# Fitting an antibody Fv to a YafQ family toxin

This site asks a binder to cover nonpolar surface while satisfying the polar groups around it. On the target, a type II toxin-antitoxin system YafQ family toxin from Paludisphaera, a proline-rich loop leads into a strand flanked by helices, with hydroxyls, amides and charges scattered among the hydrophobic side chains.

Target sequence: MSRKRKGERRGPEPTSSTPPEPPPPLTPVFTSQFKRDMKVLANRGWDVAKLQAVMRTIVGCQPLERSRVDHPLRGEWKGCRDCHVEGDWVLIYEIINSEAIFHRTGTHFDVFGR

Starting Fv: VH: QVQLQQPGTDLVKPGASVKLSCKASGYSITKANFHWVKQRPGQGLEWIGNIFPKNGNINQNEKFKNKATLTVDKSSSTAYMHLSSLTSEDSAVYYCAIRQRHDVYWGQGTTLTVSS VL: DIVMTQSQKFMSTSVGDRVSVTCKASQNWLAFVAWYQQKPGQSPKALIYSAKYRFSGVPDRFTGSGSGTDFTLTISDVQSEDLTEYFCEQINMDARTFGGGTKLEIK

This is the structural model for those sequences.
Amino acid sequence: MSRKRKGERRGPEPTSSTPPEPPPPLTPVFTSQFKRDMKVLANRGWDVAKLQAVMRTIVGCQPLERSRVDHPLRGEWKGCRDCHVEGDWVLIYEIINSEAIFHRTGTHFDVFGR
Amino acid sequence: QVQLQQPGTDLVKPGASVKLSCKASGYSITKANFHWVKQRPGQGLEWIGNIFPKNGNINQNEKFKNKATLTVDKSSSTAYMHLSSLTSEDSAVYYCAIRQRHDVYWGQGTTLTVSS
Amino acid sequence: DIVMTQSQKFMSTSVGDRVSVTCKASQNWLAFVAWYQQKPGQSPKALIYSAKYRFSGVPDRFTGSGSGTDFTLTISDVQSEDLTEYFCEQINMDARTFGGGTKLEIK
Repeated sequence: MSRKRKGERRGPEPTSSTPPEPPPPLTPVFTSQFKRDMKVLANRGWDVAKLQAVMRTIVGCQPLERSRVDHPLRGEWKGCRDCHVEGDWVLIYEIINSEAIFHRTGTHFDVFGR
Repeated sequence: QVQLQQPGTDLVKPGASVKLSCKASGYSITKANFHWVKQRPGQGLEWIGNIFPKNGNINQNEKFKNKATLTVDKSSSTAYMHLSSLTSEDSAVYYCAIRQRHDVYWGQGTTLTVSS
Repeated sequence: DIVMTQSQKFMSTSVGDRVSVTCKASQNWLAFVAWYQQKPGQSPKALIYSAKYRFSGVPDRFTGSGSGTDFTLTISDVQSEDLTEYFCEQINMDARTFGGGTKLEIK
């Protein structure tokens, strides 16, 4: 119970506002190159479930952990974002309207050539 | 209000090609992602592919890789699908669509008849 | 490749009933399933995305559920305008893949 001043009733502030509704999920889109990248990583024995977890976070419009270093790209990748699945494993994606477009995944060298 | 305008019908001969159009209005062309969907009479829906006018990127169903070519003309806000080497199996309604966060907008569809 | 199967092509129901349309994916993926309604001679109308979220303007008698490989569109208090065809769709790495459709008919 909130504390009241003498001679005046001051009830708790009505909080009629509900928490903001989470944004609706994005629709995933996978490029042909992304599919090829996935095959390469699977052949290397990489744990694809780790990548799927990051993609679920992105399509669910949930914040990525700070350790994933999610950031926008420039130049030929303008409009795309880079985040880390783990270590040197990156995921390149783009959000246009309500779609999450997954472009590339793999080592930094696989994706950027350096 | 988003609207997608498609011609209602097209009649073509086997072996020919056709270019189907989808004109968008009420929406920024650079934010669009145009999808194309095929529906043969009495049958279900089949996704052909999509094109992003902003950067020209295309994703396409492998089944249609050698059948359909997707393009866009940003100045006219029009997406195109070119279908080549037409056969009777290409007779269908072809829809274009744009996904919004809370809505999907569909054209009325073009009924293509491939007939000798 | 993920195949979406709607095992019942036709289902009979009555106005006021509750009916469930099912769709089964051949593989477990991101579980990104949508449902569409299509009336004869008309474009599809989007109902549900991401298995359970209604598109704008869709009546709340339409609910989606499911995860993994099994997905359901439930229509409570069926109206006469609901007696039409329903398609599921899953987005996978190869393509957007539609189910074959389920037509609701009057009992």

The structures are predicted, and every binding outcome is computed from their interfaces rather than measured. Numbering is sequential along each chain. Binder residues carry VH or VL, and residues without a chain label belong to the target. Each step is compared with the baseline, the best design so far.

## 1. VH R99→Q

The predicted effect of VH R99→Q is neutral, and the baseline stands. The CDR-H3 arginine hydrogen-bonds to T27, which the shorter glutamine only grazes. That bond appears to add little net benefit here.

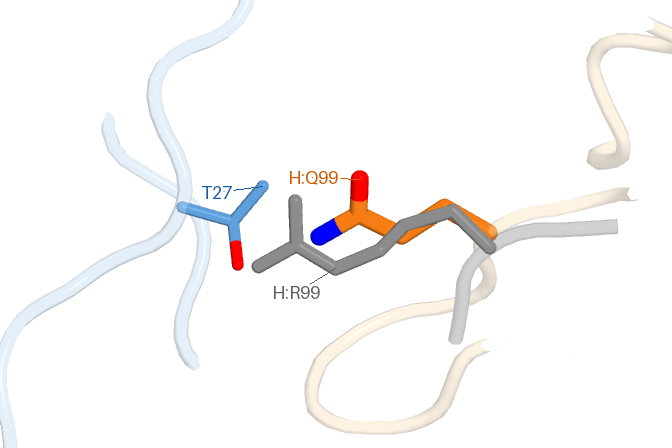
VH R99→Q beside T27, with the old binder laid onto the new pose, the old side chain gray, the new one orange and target residues blue. Dashes in these pictures mark polar contacts in a single prediction; the description keeps to bonds found in a majority of the models.

## 2. VL M93→V

VL M93→V brings a predicted gain and enters the baseline. In CDR-L3, methionine lies against F30, F34, K35 and M38, with a backbone hydrogen bond to K35. Valine gives up M38 and that bond but keeps the other packing.

Meanwhile, VL I91 reaches F30, and the backbones of VH I58 and VH Q60 bond to S32 and K35, respectively, although VH K31 loses its bond to N97. The compact side chain may let both chains settle closer to the helix.

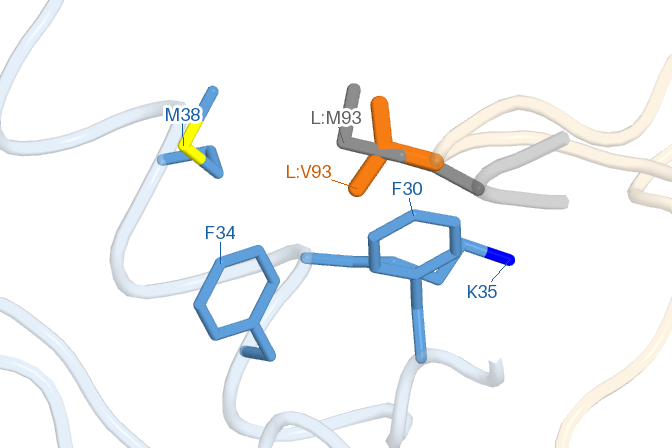
VL M93→V among F30, F34, K35 and M38.

## 3. VL S50→L

A predicted loss follows VL S50→L, so serine stays. Leucine keeps this CDR-L2 position's contact with P25 and adds V59, but the VH backbone bonds to S32 and K35 disappear. Extra bulk at this edge may shift the Fv at the expense of contacts elsewhere.

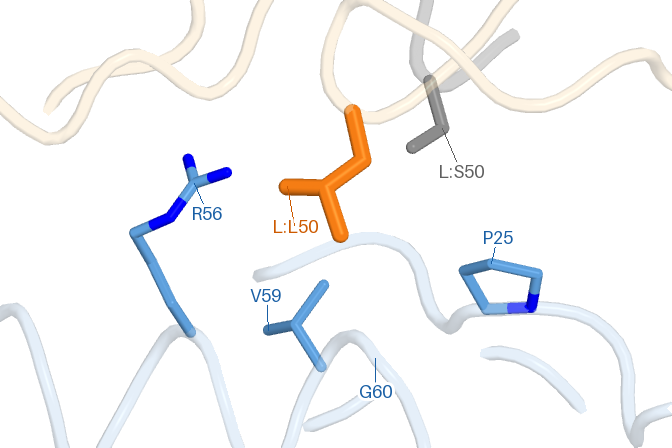
VL S50→L near P25, R56, V59 and G60.

## 4. VL I91→M

For VL I91→M the predicted effect is negative, and the substitution is dropped. The CDR-L3 isoleucine rests on P28 and F30, whereas methionine only skims T27 and P28. Both are hydrophobic, which suggests that isoleucine's branched shape fits this strand better than a flexible chain.

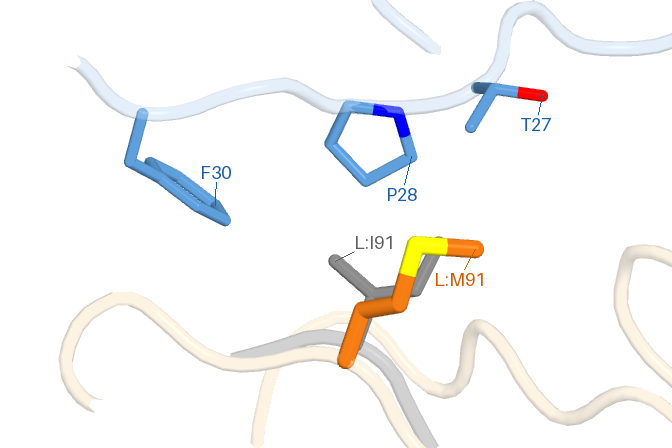
VL I91→M beside T27, P28 and F30.

## 5. VL I91→S

VL I91→S produces a large predicted loss and is discarded. Serine retains only a faint contact with P28 and none with F30, and VH Q60 loses its bond to K35. A small hydroxyl side chain probably leaves the two rings poorly covered. Together with methionine, it suggests that both nonpolar volume and shape matter.

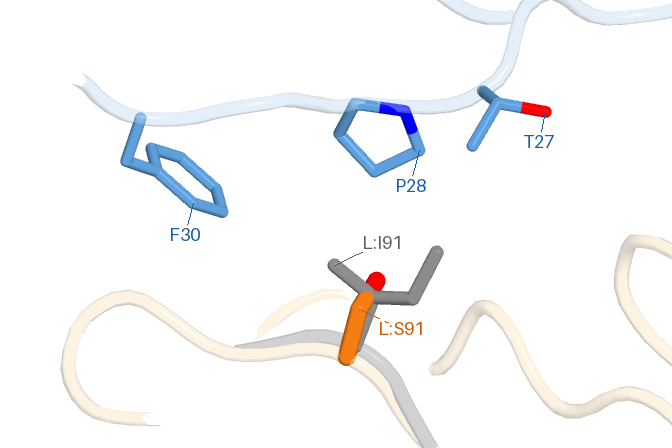
VL I91→S with T27, P28 and F30.

## 6. VH K54→Q / VH R99→N / VL N92→V

The predicted effect of VH K54→Q / VH R99→N / VL N92→V is strongly negative, and none is kept. In the baseline, VH K54 in CDR-H2 forms a salt bridge with E94, VH R99 bonds to T27, and VL N92 in CDR-L3 brushes F30. The variant cannot be placed reliably on the target, so its contacts offer no explanation and no single substitution can be blamed.

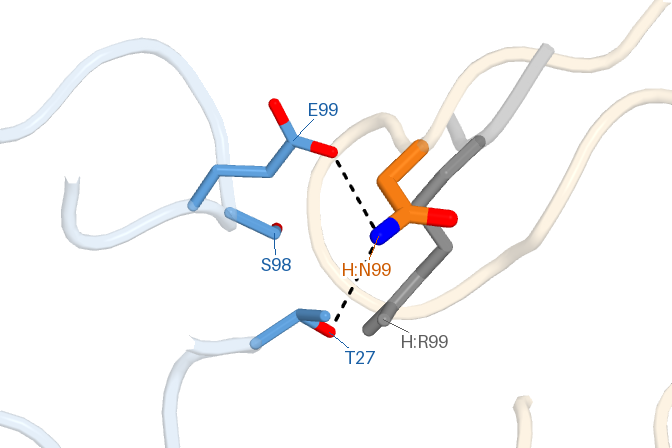
VH R99→N with T27, S98 and E99.

## 7. VH K31→D / VH A32→F / VH N55→I

Together, VH K31→D / VH A32→F / VH N55→I give a predicted gain, and all three are carried forward. In CDR-H2, VH N55 scarcely reaches H103, while isoleucine lies across both I101 and H103. In CDR-H1, VH D31 turns a glancing contact with N97 into a backbone hydrogen bond, and VH position 32 has no consistent target contact before or after.

VH F52 also reaches I96 and VH H102 bonds to S98, though the salt bridge to E94 is lost. Better nonpolar coverage of the strands is a plausible cause, but the individual contributions are unresolved.

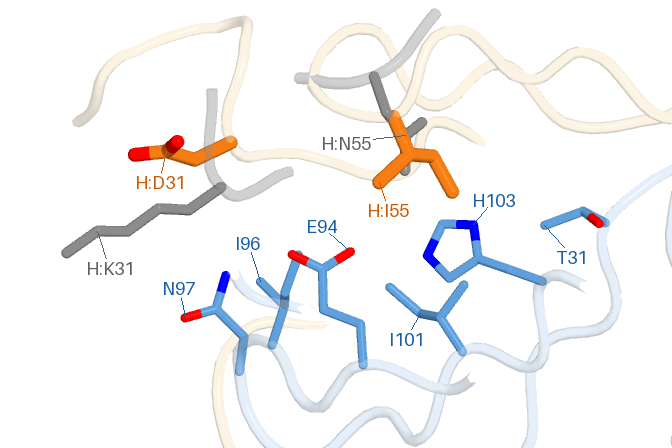
VH N55→I / VH K31→D with T31, E94, I96, N97, I101 and H103.

## 8. VH N57→D / VH I58→Y / VL D94→P

VH N57→D / VH I58→Y / VL D94→P amounts to a predicted loss, leaving the baseline intact. In CDR-H2, aspartate rests against T31 as asparagine does, while tyrosine loses the backbone bond that VH I58 makes to S32. In CDR-L3, VL position 94 stays at the fringe of K35, but neighbouring VL V93 loses F34. Tyrosine's bulk or proline's rigidity could disturb these loops, though this step cannot separate the three substitutions.

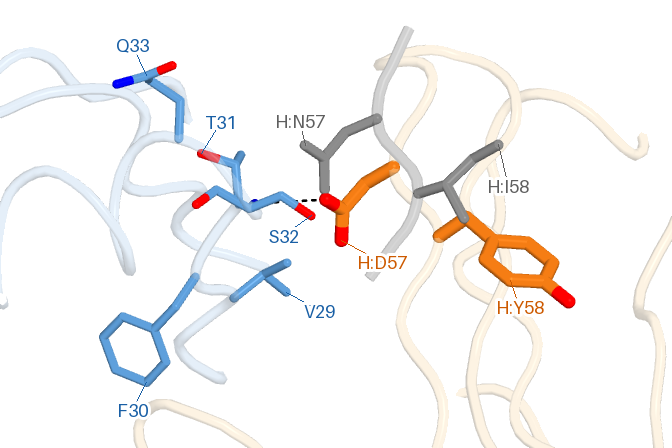
VH N57→D / VH I58→Y along V29, F30, T31, S32 and Q33.

## 9. VL F32→R

With VL F32→R the predicted effect is negative, so phenylalanine remains. Its CDR-L1 ring covers L26, T27 and P28, while arginine makes only marginal contacts with P25, L26, V59 and G60. CDR-H2 contacts also rearrange. The likely cost is placing a charge on a largely nonpolar patch with no acidic partner.

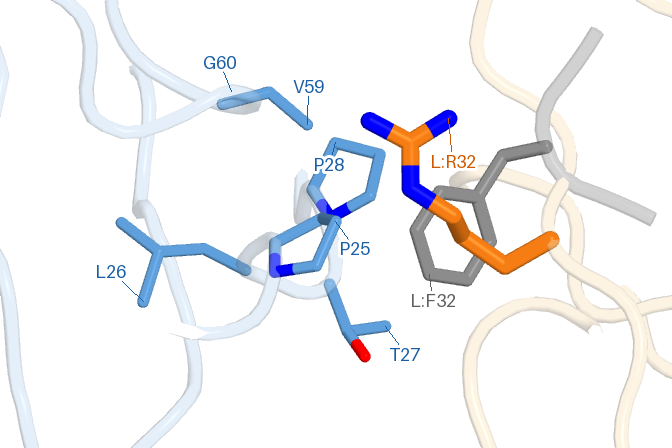
VL F32→R near P25, L26, T27, P28, V59 and G60.

## 10. VH K54→V

VH K54→V registers a predicted loss and is set aside. Both side chains lie against I96, so the local contact does not explain the result. Farther away, VH H102 loses its bond to S98 and VL V93 loses F34. Lysine may also offer a loose attraction to E94, even without a salt bridge in this baseline.

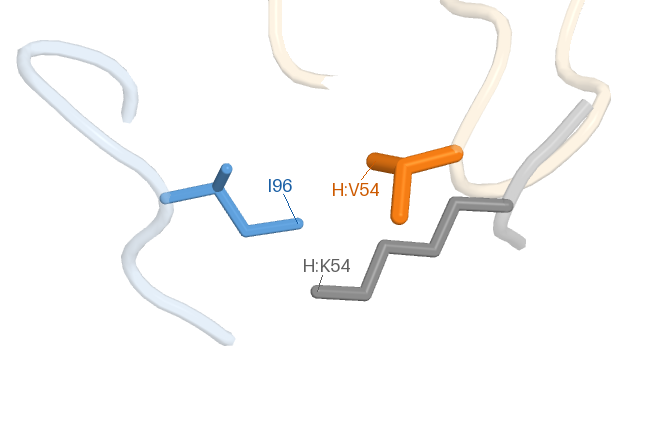
VH K54→V beside I96.

## 11. VH N33→Q / VH I55→Q / VL F32→W

The combination VH N33→Q / VH I55→Q / VL F32→W yields a predicted loss and is not adopted. VH Q33 in CDR-H1 turns a weak contact with E99 into a hydrogen bond, and VL W32 bonds to the L26 backbone while still covering T27 and P28.

However, VH Q55 leaves I101 and H103, and VH F52 loses I96 and I101. The new bonds may fail to repay this lost packing, although no substitution is isolated.

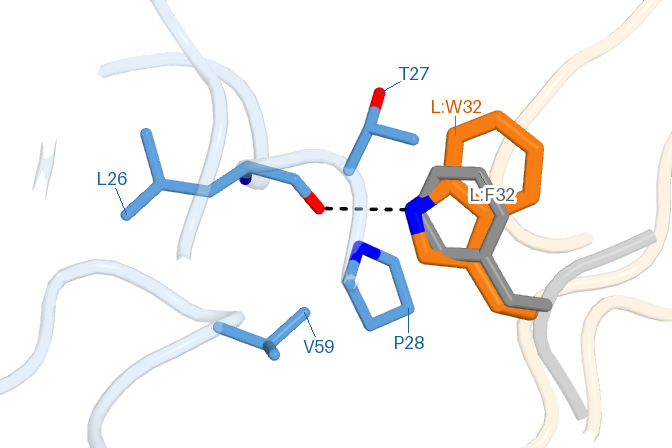
VL F32→W with L26, T27, P28 and V59.

## 12. VH H102→L

VH H102→L leaves predicted binding essentially unchanged, and histidine is retained. Leucine preserves this CDR-H3 position's contact with P24 but cannot make the side-chain bond to S98. Covering the proline seems sufficient.

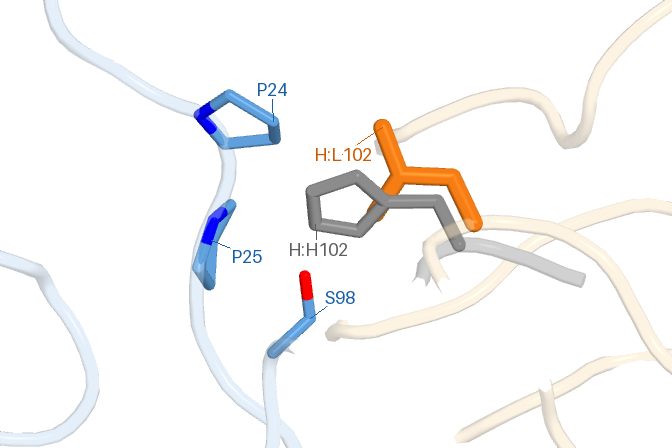
VH H102→L near P24, P25 and S98.

## 13. VH N57→V / VH R99→N / VL L30→N

A predicted loss keeps VH N57→V / VH R99→N / VL L30→N out of the baseline. VH V57 still meets T31, and VH position 99 switches its hydrogen bond from T27 to E99. In CDR-L1, VL L30 sits against P28, F30 and Q52, whereas asparagine holds no lasting contact. Uncovering that patch is a reasonable suspect, but the VH substitutions may share the cost.

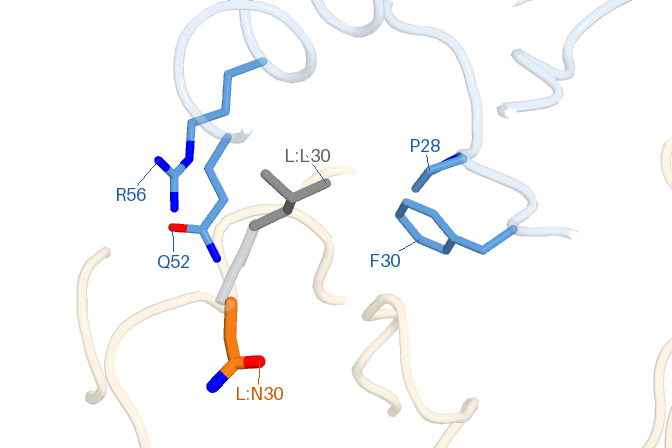
VL L30→N with P28, F30, Q52 and R56.

## 14. VL F32→N

VL F32→N makes no appreciable predicted difference, so the baseline holds. Asparagine keeps P28 but releases L26 and T27. Nearby, VL N28 gains hydrogen bonds to Q52 and R56, and the VL W29 backbone bonds to Q52. These may offset the lost packing, allowing a small neutral residue where the long, charged arginine is unfavorable.

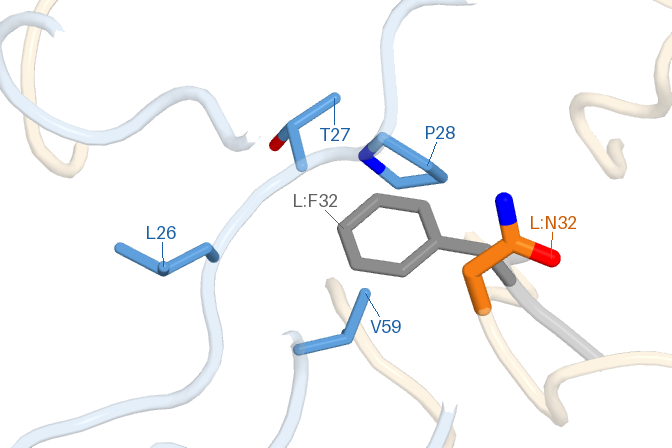
VL F32→N beside L26, T27, P28 and V59.

## 15. VH N57→D

On its own, VH N57→D has a positive predicted effect and joins the baseline. Aspartate keeps the T31 contact and adds hydrogen bonds to both the backbone and side chain of S32. A carboxylate suits the exposed donors at the start of a helix, which may outweigh the bonds lost by VH D31, VH I58 and VH H102.

Step 8 includes this substitution on the same baseline, so its predicted loss points to VH I58→Y, VL D94→P or an interaction within that set.

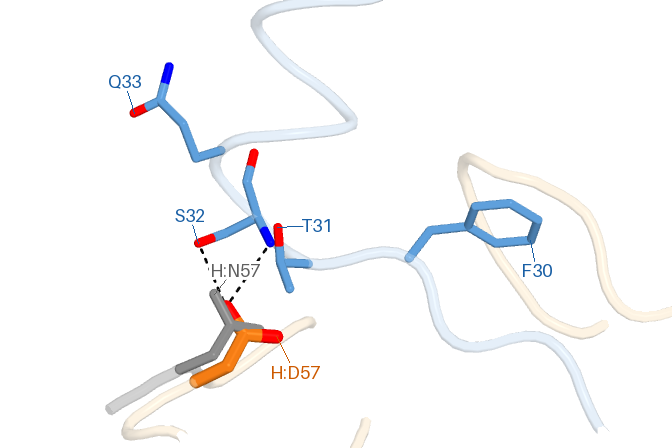
VH N57→D with F30, T31, S32 and Q33.

## The resulting design

The best design carries VH K31→D / VH A32→F / VH N55→I / VH N57→D / VL M93→V. It shows a large predicted gain over the start, with a confidently modelled interface.

Final Fv: VH: QVQLQQPGTDLVKPGASVKLSCKASGYSITDFNFHWVKQRPGQGLEWIGNIFPKIGDINQNEKFKNKATLTVDKSSSTAYMHLSSLTSEDSAVYYCAIRQRHDVYWGQGTTLTVSS VL: DIVMTQSQKFMSTSVGDRVSVTCKASQNWLAFVAWYQQKPGQSPKALIYSAKYRFSGVPDRFTGSGSGTDFTLTISDVQSEDLTEYFCEQINVDARTFGGGTKLEIK

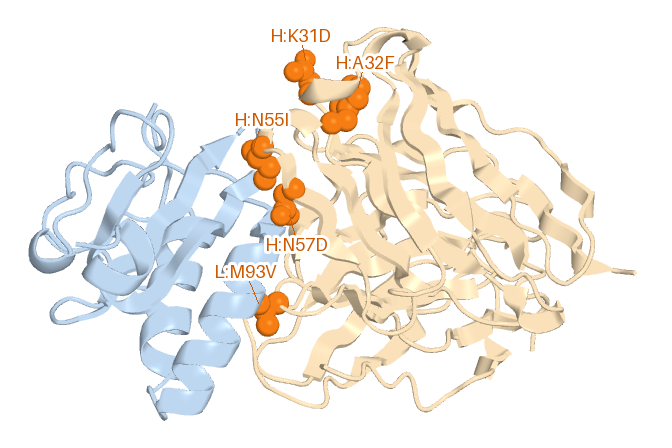
The whole final complex, with the target pale blue, the binder pale orange and side chains that differ from the start as orange spheres.

## What this target wants from a binder

The predictions favor closely fitted nonpolar side chains around P28 and F30. VL W29, VL L30, VL I91 and VL V93 cover this region, with branched residues preferred to methionine at the last two positions. VL Y49, VL Y53 and a small VL S50 meet the proline-rich loop.

In CDR-H2, they favor aspartate at VH position 57 facing S32, and lysine over valine at VH position 54. Hydrophobic coverage of I101 and H103 by VH I55, alongside VH F52, also looks useful, though that evidence comes from combined substitutions. There is more latitude at VH R99, VH H102 and VL F32, which tolerate glutamine, leucine and asparagine, respectively.

The predictions argue against serine at VL position 91, leucine's bulk at VL position 50 and arginine at VL position 32. Overall, they favor adding hydrogen bonds where the existing nonpolar packing can stay in place.